Designing a helical minibinder against human myoferlin

The target is this segment of human myoferlin: IDPFTADAGHTEFTDEVYQNESRYPGGDWKPAEDTYTDANGDKAASPSELTCPPGWEWEDDAWSYDINRAVDEKGWEYGITIPPDHKPKSWVAAEKMYHTHRRRRLVRKRKKDLTQTASSTAR

The starting binder, 65 residues long, is: SLNLTIEELEEIQKILLRELVIVFIEIDEEKDPKEKRRLARLARAIISIQKKVDAEIERKKREAQ

Predicted complex (target, then binder):
Amino acid sequence: IDPFTADAGHTEFTDEVYQNESRYPGGDWKPAEDTYTDANGDKAASPSELTCPPGWEWEDDAWSYDINRAVDEKGWEYGITIPPDHKPKSWVAAEKMYHTHRRRRLVRKRKKDLTQTASSTAR
Amino acid sequence: SLNLTIEELEEIQKILLRELVIVFIEIDEEKDPKEKRRLARLARAIISIQKKVDAEIERKKREAQ
């Protein structure tokens, strides 16, 4: 990263959340009990509940699926989860009938607000 | 009379799920068509039991409301 650019420019950040689905083997996929999680499988807020923090604005117009990973064409990765486990030990891109869990990564970029508007103030 | 509790039925659900995963993995790996058909019949039987267990859990939950 160019130090000169860092002195003058915006800071960017990519938010992420995983959408999870589960099924009995051979069945239809349905939302998992914890539908939205972080990468570790811990419950997280849904994309609609994630608001841009103060001092930031969304760079991306919407959440999008990250397909630049070892995932299928719709962004899904697959594994086996059996209660009480809440996530598979590993993930693969190719669906098999015995897979019981799938997830996909949603991402959205944000950037720091150019205007430090605490003093635009008047209003 | 002989009845299974919701907790016992839920343990059966876990057993059936684990077994069904195993059977489908075996189907995926099996090369002999006759053995694949035997495994498919087993999977269908497990799914049938699973549906009955799910229905009984739902019935007991409604009864307890």

The site is made mostly of loops, which present Tyr24 and Pro25, the stretch from Ile80 to Pro83, and Lys96, Met97 and Tyr98. Much of this surface is nonpolar or aromatic. Every structure and binding effect described here is a computed prediction, and nothing has been measured.

The binder's first helix makes most of the starting contacts. Its Lys14 and Arg18 lie against the target's Pro83 and Ile82, while its Leu17, Leu20, Val21 and Phe24 gather around the target's Pro25. Farther along, binder Phe24, Ile25 and Asp28 meet the target's Tyr98, and Asp28 forms a salt bridge with its Lys96. From the second helix, Gln50 rests on the target's Tyr24. Each mutant carries changes in the binder and is compared with the template, the best design up to that point.

1. Lys14Ile, Val21Ala and Asp28Ser together are predicted to bind worse. Ile14 gives up the target's Pro83, Ala21 loses its Ile80 and only grazes its Pro25, and Ser28 has no charge to offer its Lys96. The binder also settles into a different pose, plausibly because it has lost support along the helix. The starting design remains the template.

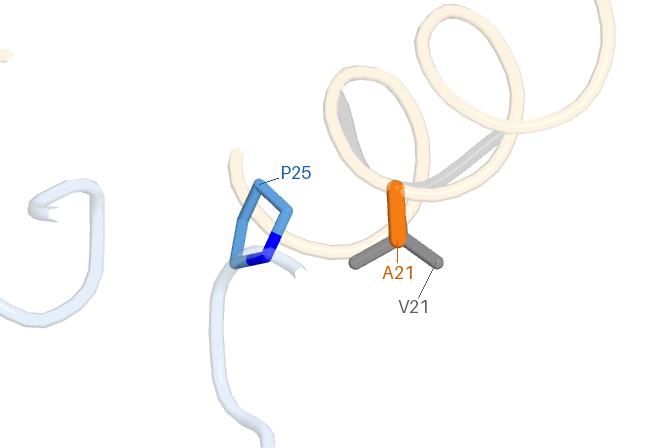
Val21Ala near the target's Pro25, with the old binder laid onto the new pose; the old side chain is gray, the new one orange and target residues blue. The close-ups each come from a single predicted structure, whose polar contacts are dashed; the description keeps to bonds found in a majority of the models.

2. Lys14Gly, Leu17Met, Ile25Met and Ile49Ala give a predicted gain. Met17 keeps leucine's contacts with the target's Tyr24 and Pro25 and extends to its Ile82 and Pro83. Gly14 hardly touches that loop, so it may leave room for the long, flexible methionine. Met25 stays on the target's Tyr98, and Ala49 makes no steady contact. Binder Gln13 and Lys51 also join the interface, on the target's Pro83 and Tyr24 respectively. No single change can claim the credit, and all four pass into the new template.

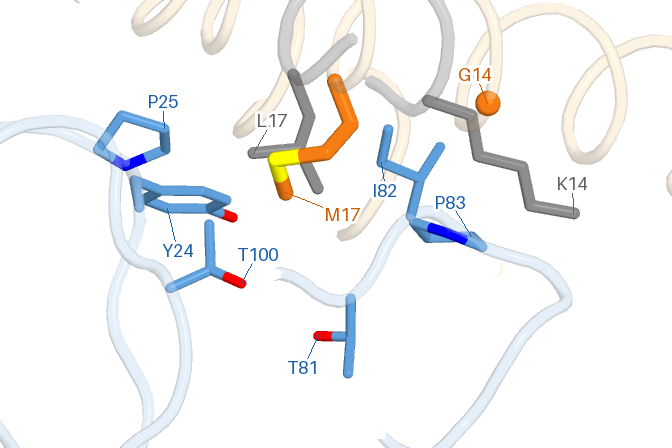
Leu17Met and Lys14Gly with the target's Tyr24, Pro25, Ile82 and Pro83.

3. The combination of Gln13Asn, Leu20Gln and Lys51Arg is predicted to be harmful. Asn13 trades the target's Pro83 for a hydrogen bond to its Tyr24, but binder Arg51 and Asp54 lose their hold on that tyrosine, and Met17 leaves the target's Ile82. Gln20 still meets the target's Pro25, though a polar amide probably suits that ring less well than leucine. The template is unchanged.

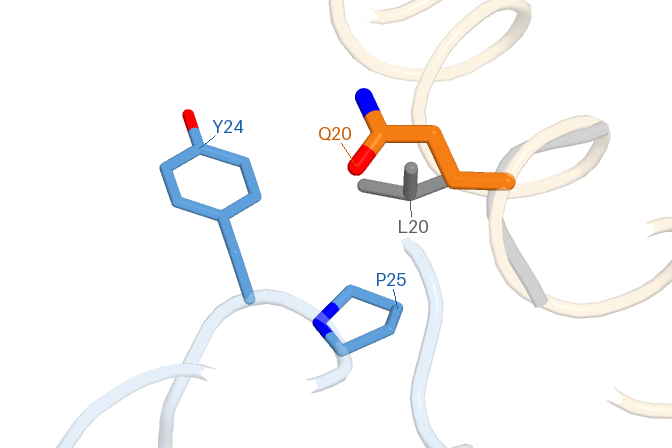
Leu20Gln beside the target's Tyr24 and Pro25.

4. Ile47Thr, made alone, is predicted to bind better. The isoleucine, on the second helix, only brushes the target's Pro25, and the threonine has no steady target contact in this model. The contacts therefore do not explain the gain, although a smaller, more polar residue may sit more comfortably at the edge of the interface. Thr47 is carried forward.

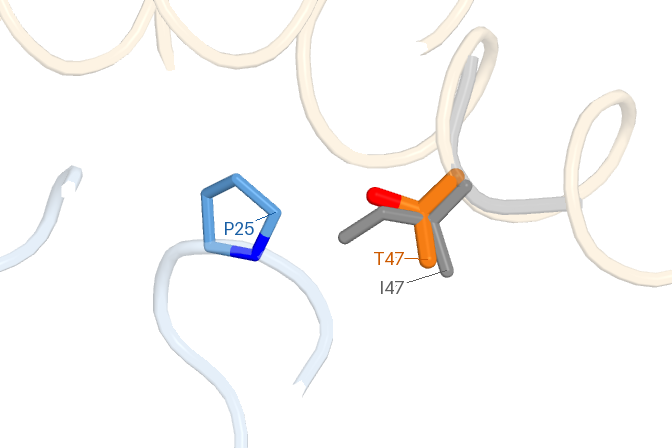
Ile47Thr near the target's Pro25.

5. For Leu20Val, Phe24Tyr and Lys36Leu, the predicted effect is positive. Valine still covers the target's Pro25, and the binder's new Tyr24 lies across its Pro25, Gly26, Met97 and Tyr98, as phenylalanine does in the template. Position 36 is out of contact before and after. Binder Asp28 recovers its salt bridge to the target's Lys96, absent in the preceding template, while Met17 and Asp54 lose some packing on the target's Tyr24. A subtle reseating of the helix may account for the gain. This mutant becomes the template.

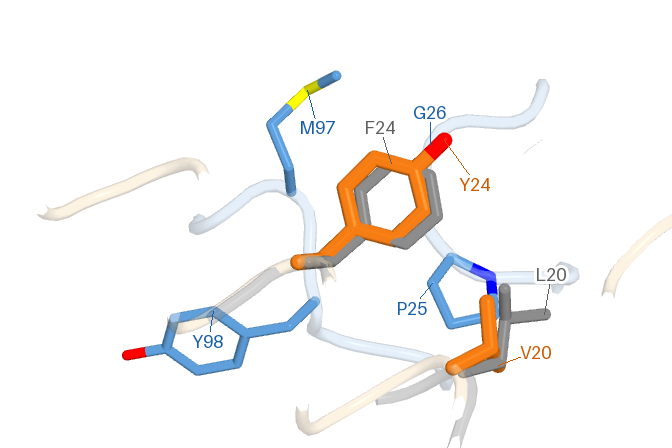
Phe24Tyr and Leu20Val with the target's Pro25, Gly26, Met97 and Tyr98.

6. Met17Tyr, Arg18Leu and Asp28Met bring a large predicted loss. The complex cannot be modelled reliably, so only the old contacts can guide us. Met17 spans the target's Pro25, Ile82 and Pro83, a space that a rigid ring may fit poorly, and the other changes remove the arginine on its Ile82 and the charge that pairs with its Lys96. The template stands.

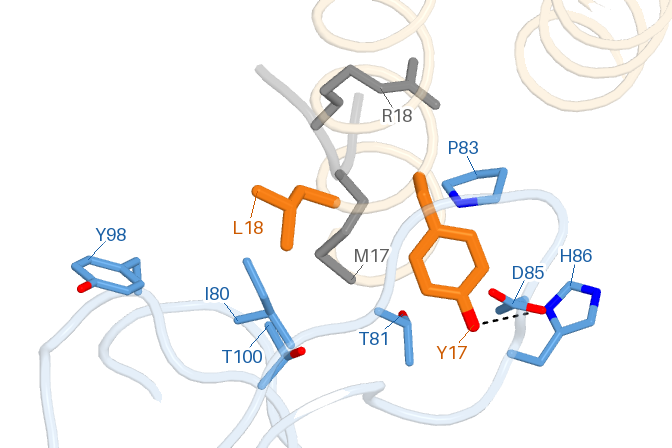
Met17Tyr and Arg18Leu with the target's Ile80, Thr81, Pro83 and Tyr98.

7. With Gly14Ser, Arg18Phe and Gln50Met, the binder is predicted to bind far worse. Ser14, like glycine, skims the target's Ile82 and Pro83, Phe18 keeps its Ile82, and Met50 adds its Pro25 to the contact with its Tyr24. However, binder Met17 slips off the target's Pro83 and binder Tyr24 off its Gly26. These modest shifts hardly explain so large a loss, and the changes are dropped.

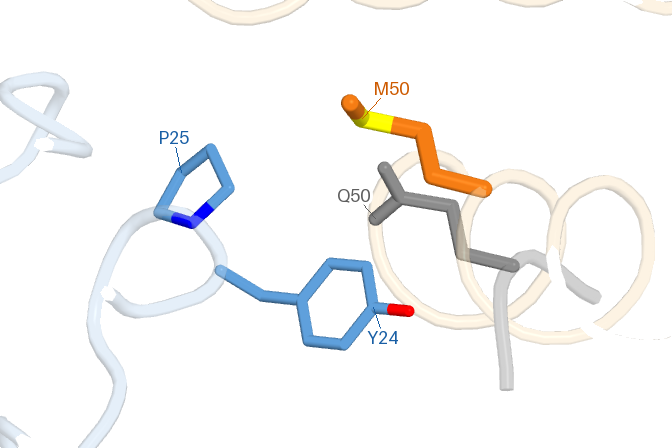
Gln50Met against the target's Tyr24 and Pro25.

8. Gln13Ala, Val21Ala, Gln50Glu and Lys51Leu are predicted to be severely damaging. No dependable pose emerges. The alanines shorten side chains that reach the target's Pro83 and Ile80, while the other changes put a negative charge beside its Tyr24 and remove a positive one. Weakening both helices' contacts at once may be too much. The template is retained.

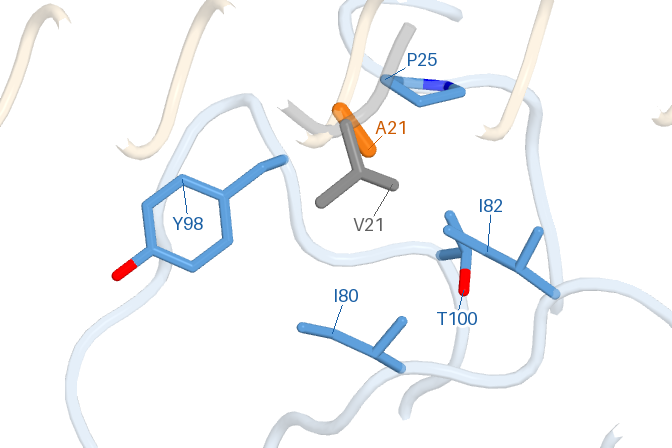
Val21Ala among the target's Pro25, Ile80, Ile82, Tyr98 and Thr100.

9. Arg18Lys, Gln50Met and Asp54Glu produce a steep predicted loss. Lys18 still lies on the target's Ile82, Met50 on its Tyr24, and Glu54 keeps the hydrogen bond to that tyrosine, so the contacts offer no explanation. Charges are preserved too, which suggests that finer features matter, such as arginine's flat guanidinium group or glutamine's amide. None of the changes is kept.

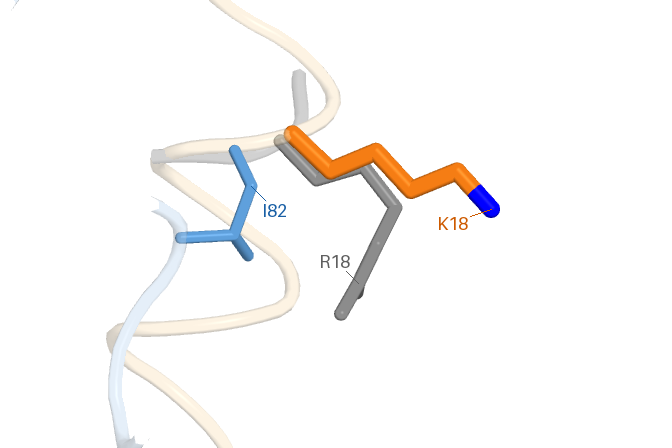
Arg18Lys beside the target's Ile82.

10. The predicted effect of Arg18Lys, Tyr24Phe, Asp28Phe and Gln50Glu is strongly negative. The binder's placement becomes uncertain. Phe28 cannot form a salt bridge with the target's Lys96, and the template's contacts with its Ile82 and Tyr24 are altered as well. Phenylalanine at binder position 24 makes the same contacts as tyrosine in earlier templates, so it seems the least likely cause. The template stays.

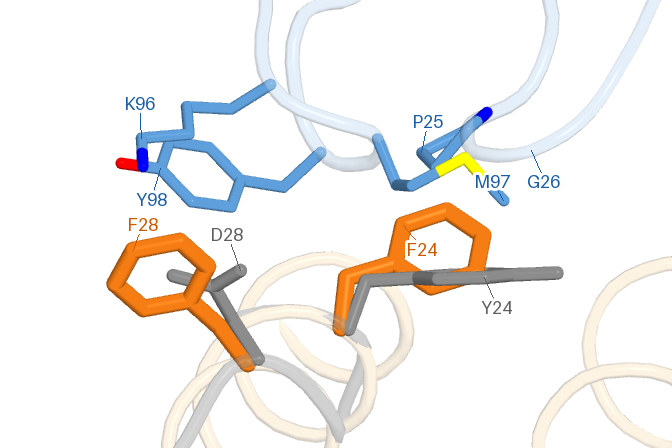
Tyr24Phe and Asp28Phe, laid onto the earlier design's pose, with the target's Pro25, Gly26, Lys96, Met97 and Tyr98.

11. Arg18Val, Met25Ile, Asp28Gln and Lys51Trp are predicted to be very harmful, and they leave no trustworthy pose. Ile25 restores a starting residue that can reach the target's Tyr98. The likelier problems are the much shorter side chain facing its Ile82, a neutral amide opposite its Lys96, and a bulky indole next to its Tyr24. The mutant is set aside.

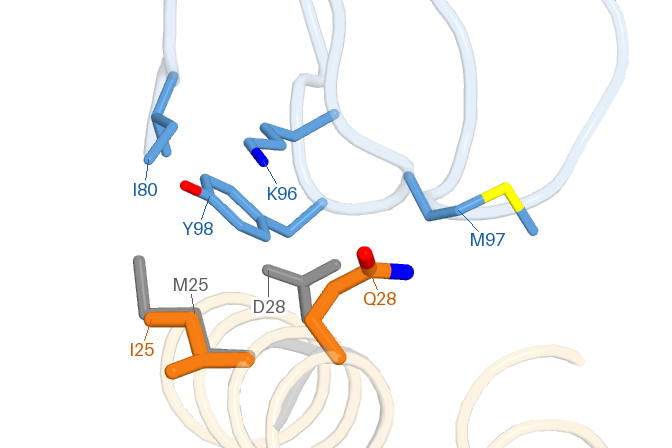
Met25Ile and Asp28Gln, laid onto the earlier design's pose, with the target's Ile80, Lys96, Met97 and Tyr98.

12. A large predicted loss follows Gln13Glu, Arg18Leu, Met25Val and Thr47Trp. The model cannot place this binder with confidence. In the present template Thr47 does rest against the target's Tyr24, where tryptophan could crowd the loop. The other changes disturb residues on the target's Pro83, Ile82 and Tyr98, so the blame cannot be assigned. The template holds.

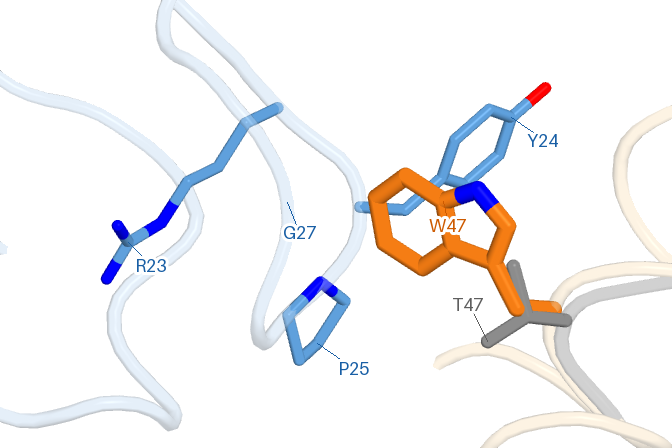
Thr47Trp, laid onto the earlier design's pose, near the target's Arg23, Tyr24, Pro25 and Gly27.

13. The mutant with Gln13Asp, Val20Ile, Val21Met and Gln50Met is predicted to bind worse. Each new side chain keeps its predecessor's partner, and Met21 reaches beyond the target's Ile80 to its Tyr98. Yet binder Tyr24 loses the target's Gly26, and the salt bridge from Asp28 to the target's Lys96 opens. Extra bulk in the middle of the helix may ease this end away from the surface. The changes are not adopted.

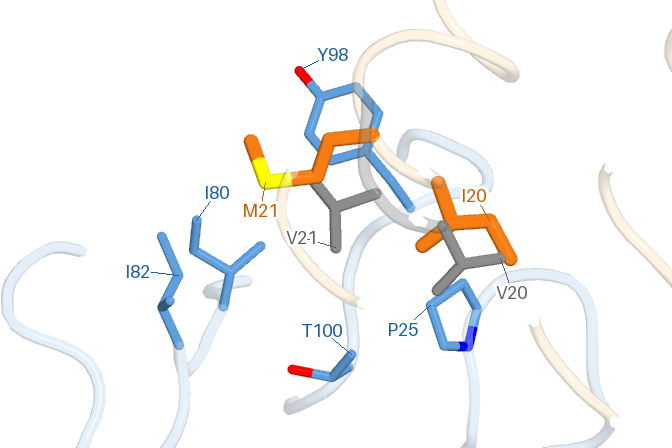
Val21Met and Val20Ile with the target's Pro25, Ile80, Ile82 and Tyr98.

14. Val21Ile, Asp28Pro and Asp54Glu are predicted to be damaging. Ile21 moves from the target's Ile80 to its Ile82 and Tyr98, while Glu54 preserves the hydrogen bond to its Tyr24. Proline forfeits the salt bridge to the target's Lys96 and, lacking a backbone NH, may also disturb the helix. The template keeps its place.

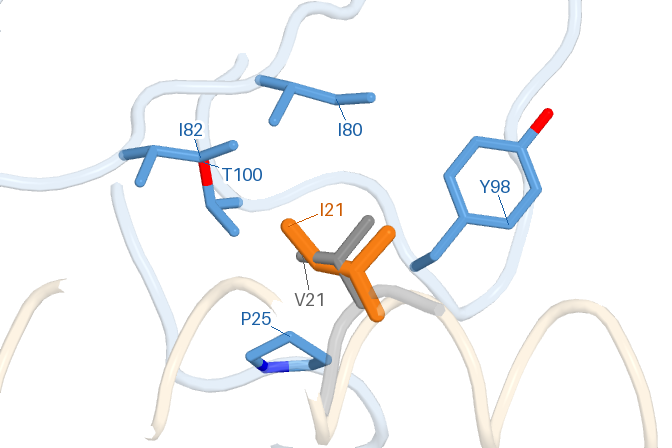
Val21Ile among the target's Pro25, Ile80, Ile82, Tyr98 and Thr100.

15. Met17Leu, Arg18Glu and Val21Met are predicted to bind much worse. Leu17 holds the target's Ile82 but loses its Pro25 and Pro83, and Glu18, shorter and opposite in charge, has no steady contact. Met21 again adds the target's Tyr98, which apparently cannot make up for the thinner cover over the loop bearing Ile82 and Pro83. The template is unchanged.

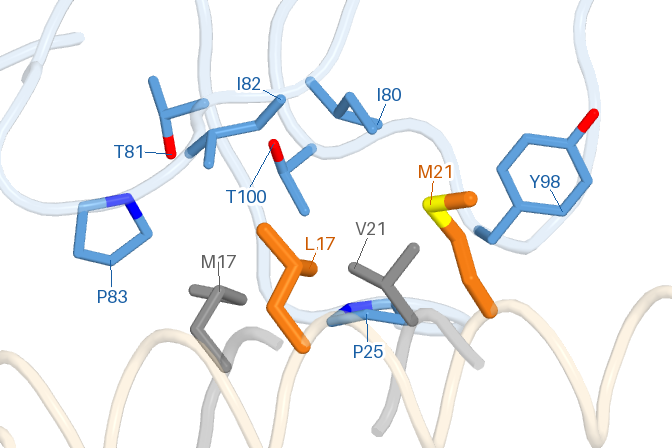
Met17Leu and Val21Met with the target's Pro25, Ile80, Ile82, Pro83 and Tyr98.

16. For Arg18Val, Gln50Tyr and Asp54Asn, the predicted loss is large. Val18 and Tyr50 keep the target's Ile82 and Tyr24 respectively, but Asn54 loses the hydrogen bond to that tyrosine. Binder Met17, Val20 and Thr47 make new interactions with the same tyrosine, while Gln13 and Met17 release the target's Pro83. The binder seems to favor one loop at the expense of another, and the mutant is discarded.

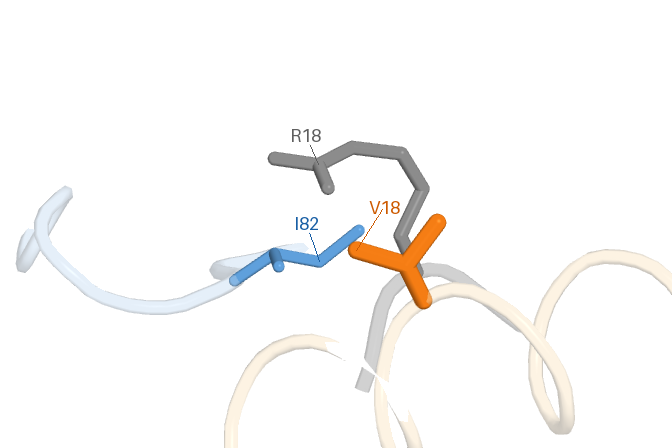
Arg18Val beside the target's Ile82.

17. Met17His, Val21Ile and Ile22Asp are predicted to be highly damaging. His17 hydrogen-bonds to the target's Thr81, including its backbone, and keeps its Pro83, but abandons its Pro25 and Ile82. Binder Gln13 and Arg18 lose their contacts too. Ile21 stays on the target's Ile80, and Asp22 has no steady partner. The new hydrogen bonds appear to be a poor exchange for nonpolar packing, and the template stays.

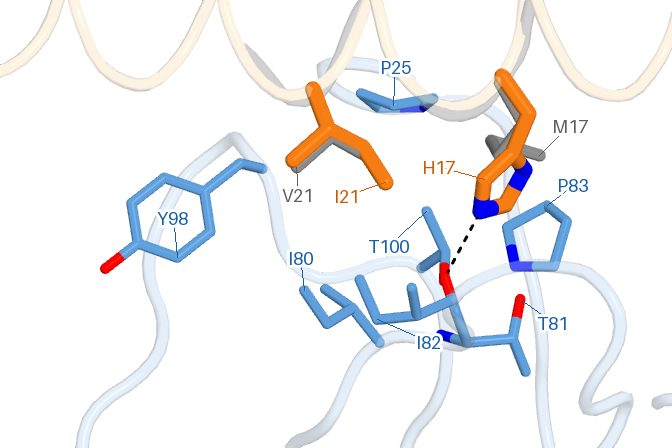
Met17His and Val21Ile with the target's Pro25, Ile80, Thr81, Ile82 and Pro83.

18. Tyr24Phe, Met25Asp and Lys51Gly have a strongly negative predicted effect. Binder Phe24 keeps the target's Met97 and Tyr98 but loses its Pro25 and Gly26. Asp25 scarcely reaches Tyr98, and a short carboxylate is probably a poor substitute for methionine against that ring. Gly51 has no side chain to lay on the target's Tyr24, and binder Gln50 comes away from it too. The changes are rejected.

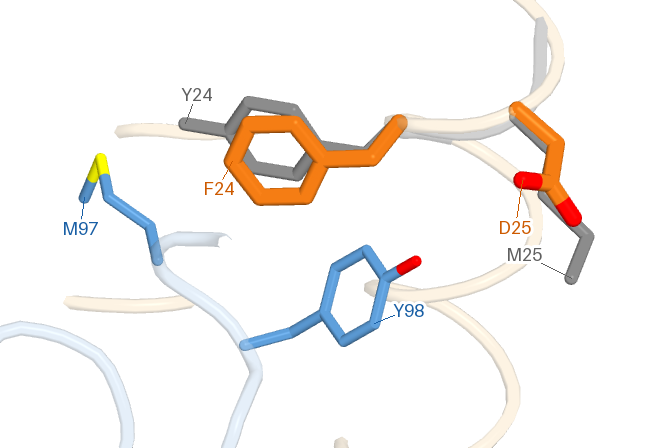
Tyr24Phe and Met25Asp with the target's Met97 and Tyr98, the old binder laid onto the new pose.

19. Glu11Val, Met17Leu, Val20Gln and Val21Ile give a predicted loss. Position 11 stays clear of the target, and Ile21 broadens its packing from the target's Ile80 to its Pro25, Ile82 and Thr100. However, Leu17 swaps the target's Pro83 for its Tyr24, binder Gln13 and Lys51 disengage, and Gln20 sets a polar group on the target's Pro25. The wider packing apparently does not repay these costs, so the template stands.

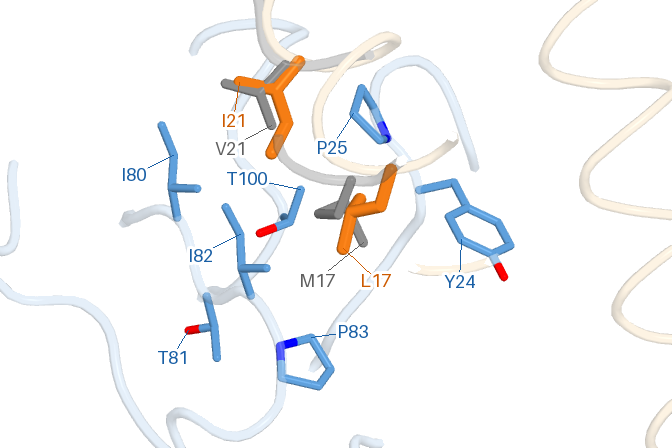
Met17Leu and Val21Ile with the target's Tyr24, Pro25, Ile80, Ile82, Pro83 and Thr100.

The best design overall is mutant 5, which has a confidently modelled interface and is predicted to bind far better than the start. It carries Lys14Gly, Leu17Met, Leu20Val, Phe24Tyr, Ile25Met, Lys36Leu, Ile47Thr and Ile49Ala.

Its sequence is: SLNLTIEELEEIQGILMREVVIVYMEIDEEKDPKELRRLARLARAITSAQKKVDAEIERKKREAQ

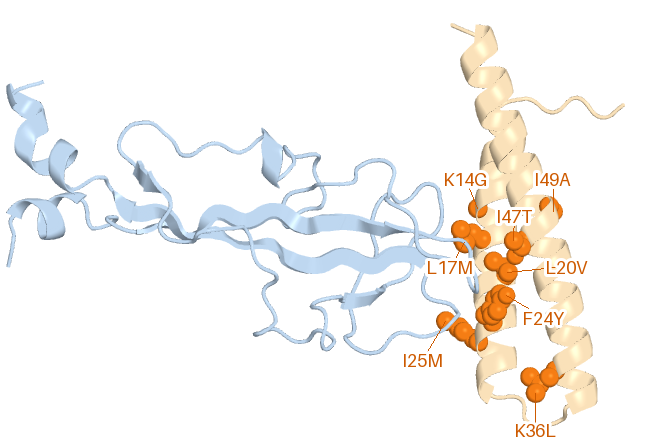
The whole final complex, with the target pale blue, the binder pale orange and side chains that differ from the start as orange spheres.

The predictions favor a binder whose first helix bridges the target's loops with closely fitted side chains. Flexible Met17 links the target's Pro25, Ile82 and Pro83, with Gly14 nearby and Gln13 also on Pro83. Compact valines at 20 and 21 cover the target's Pro25 and Ile80. An aromatic ring at binder position 24 spans the target's Pro25, Gly26, Met97 and Tyr98, nonpolar Met25 adds to the packing on Tyr98, and acidic Asp28 pairs with its Lys96. Arg18, on the target's Ile82, looks especially worth keeping, since every mutant that replaces it shows a large predicted loss. On the second helix, the predictions favor polar side chains around the target's Tyr24, with Thr47, Gln50 and Lys51 packing against it and Asp54 making a hydrogen bond.

They disfavor rings at binder position 17, glutamine at 20, either shrinking or enlarging Val21, a charge at 25, loss of the charge at 28, and large aromatics at 47, 50 or 51. Only Ile47Thr is tested alone, so the other preferences are inferred from combinations. Extra contacts in one place repeatedly accompany a predicted loss when established ones are given up elsewhere, and the favored designs engage all the loops together.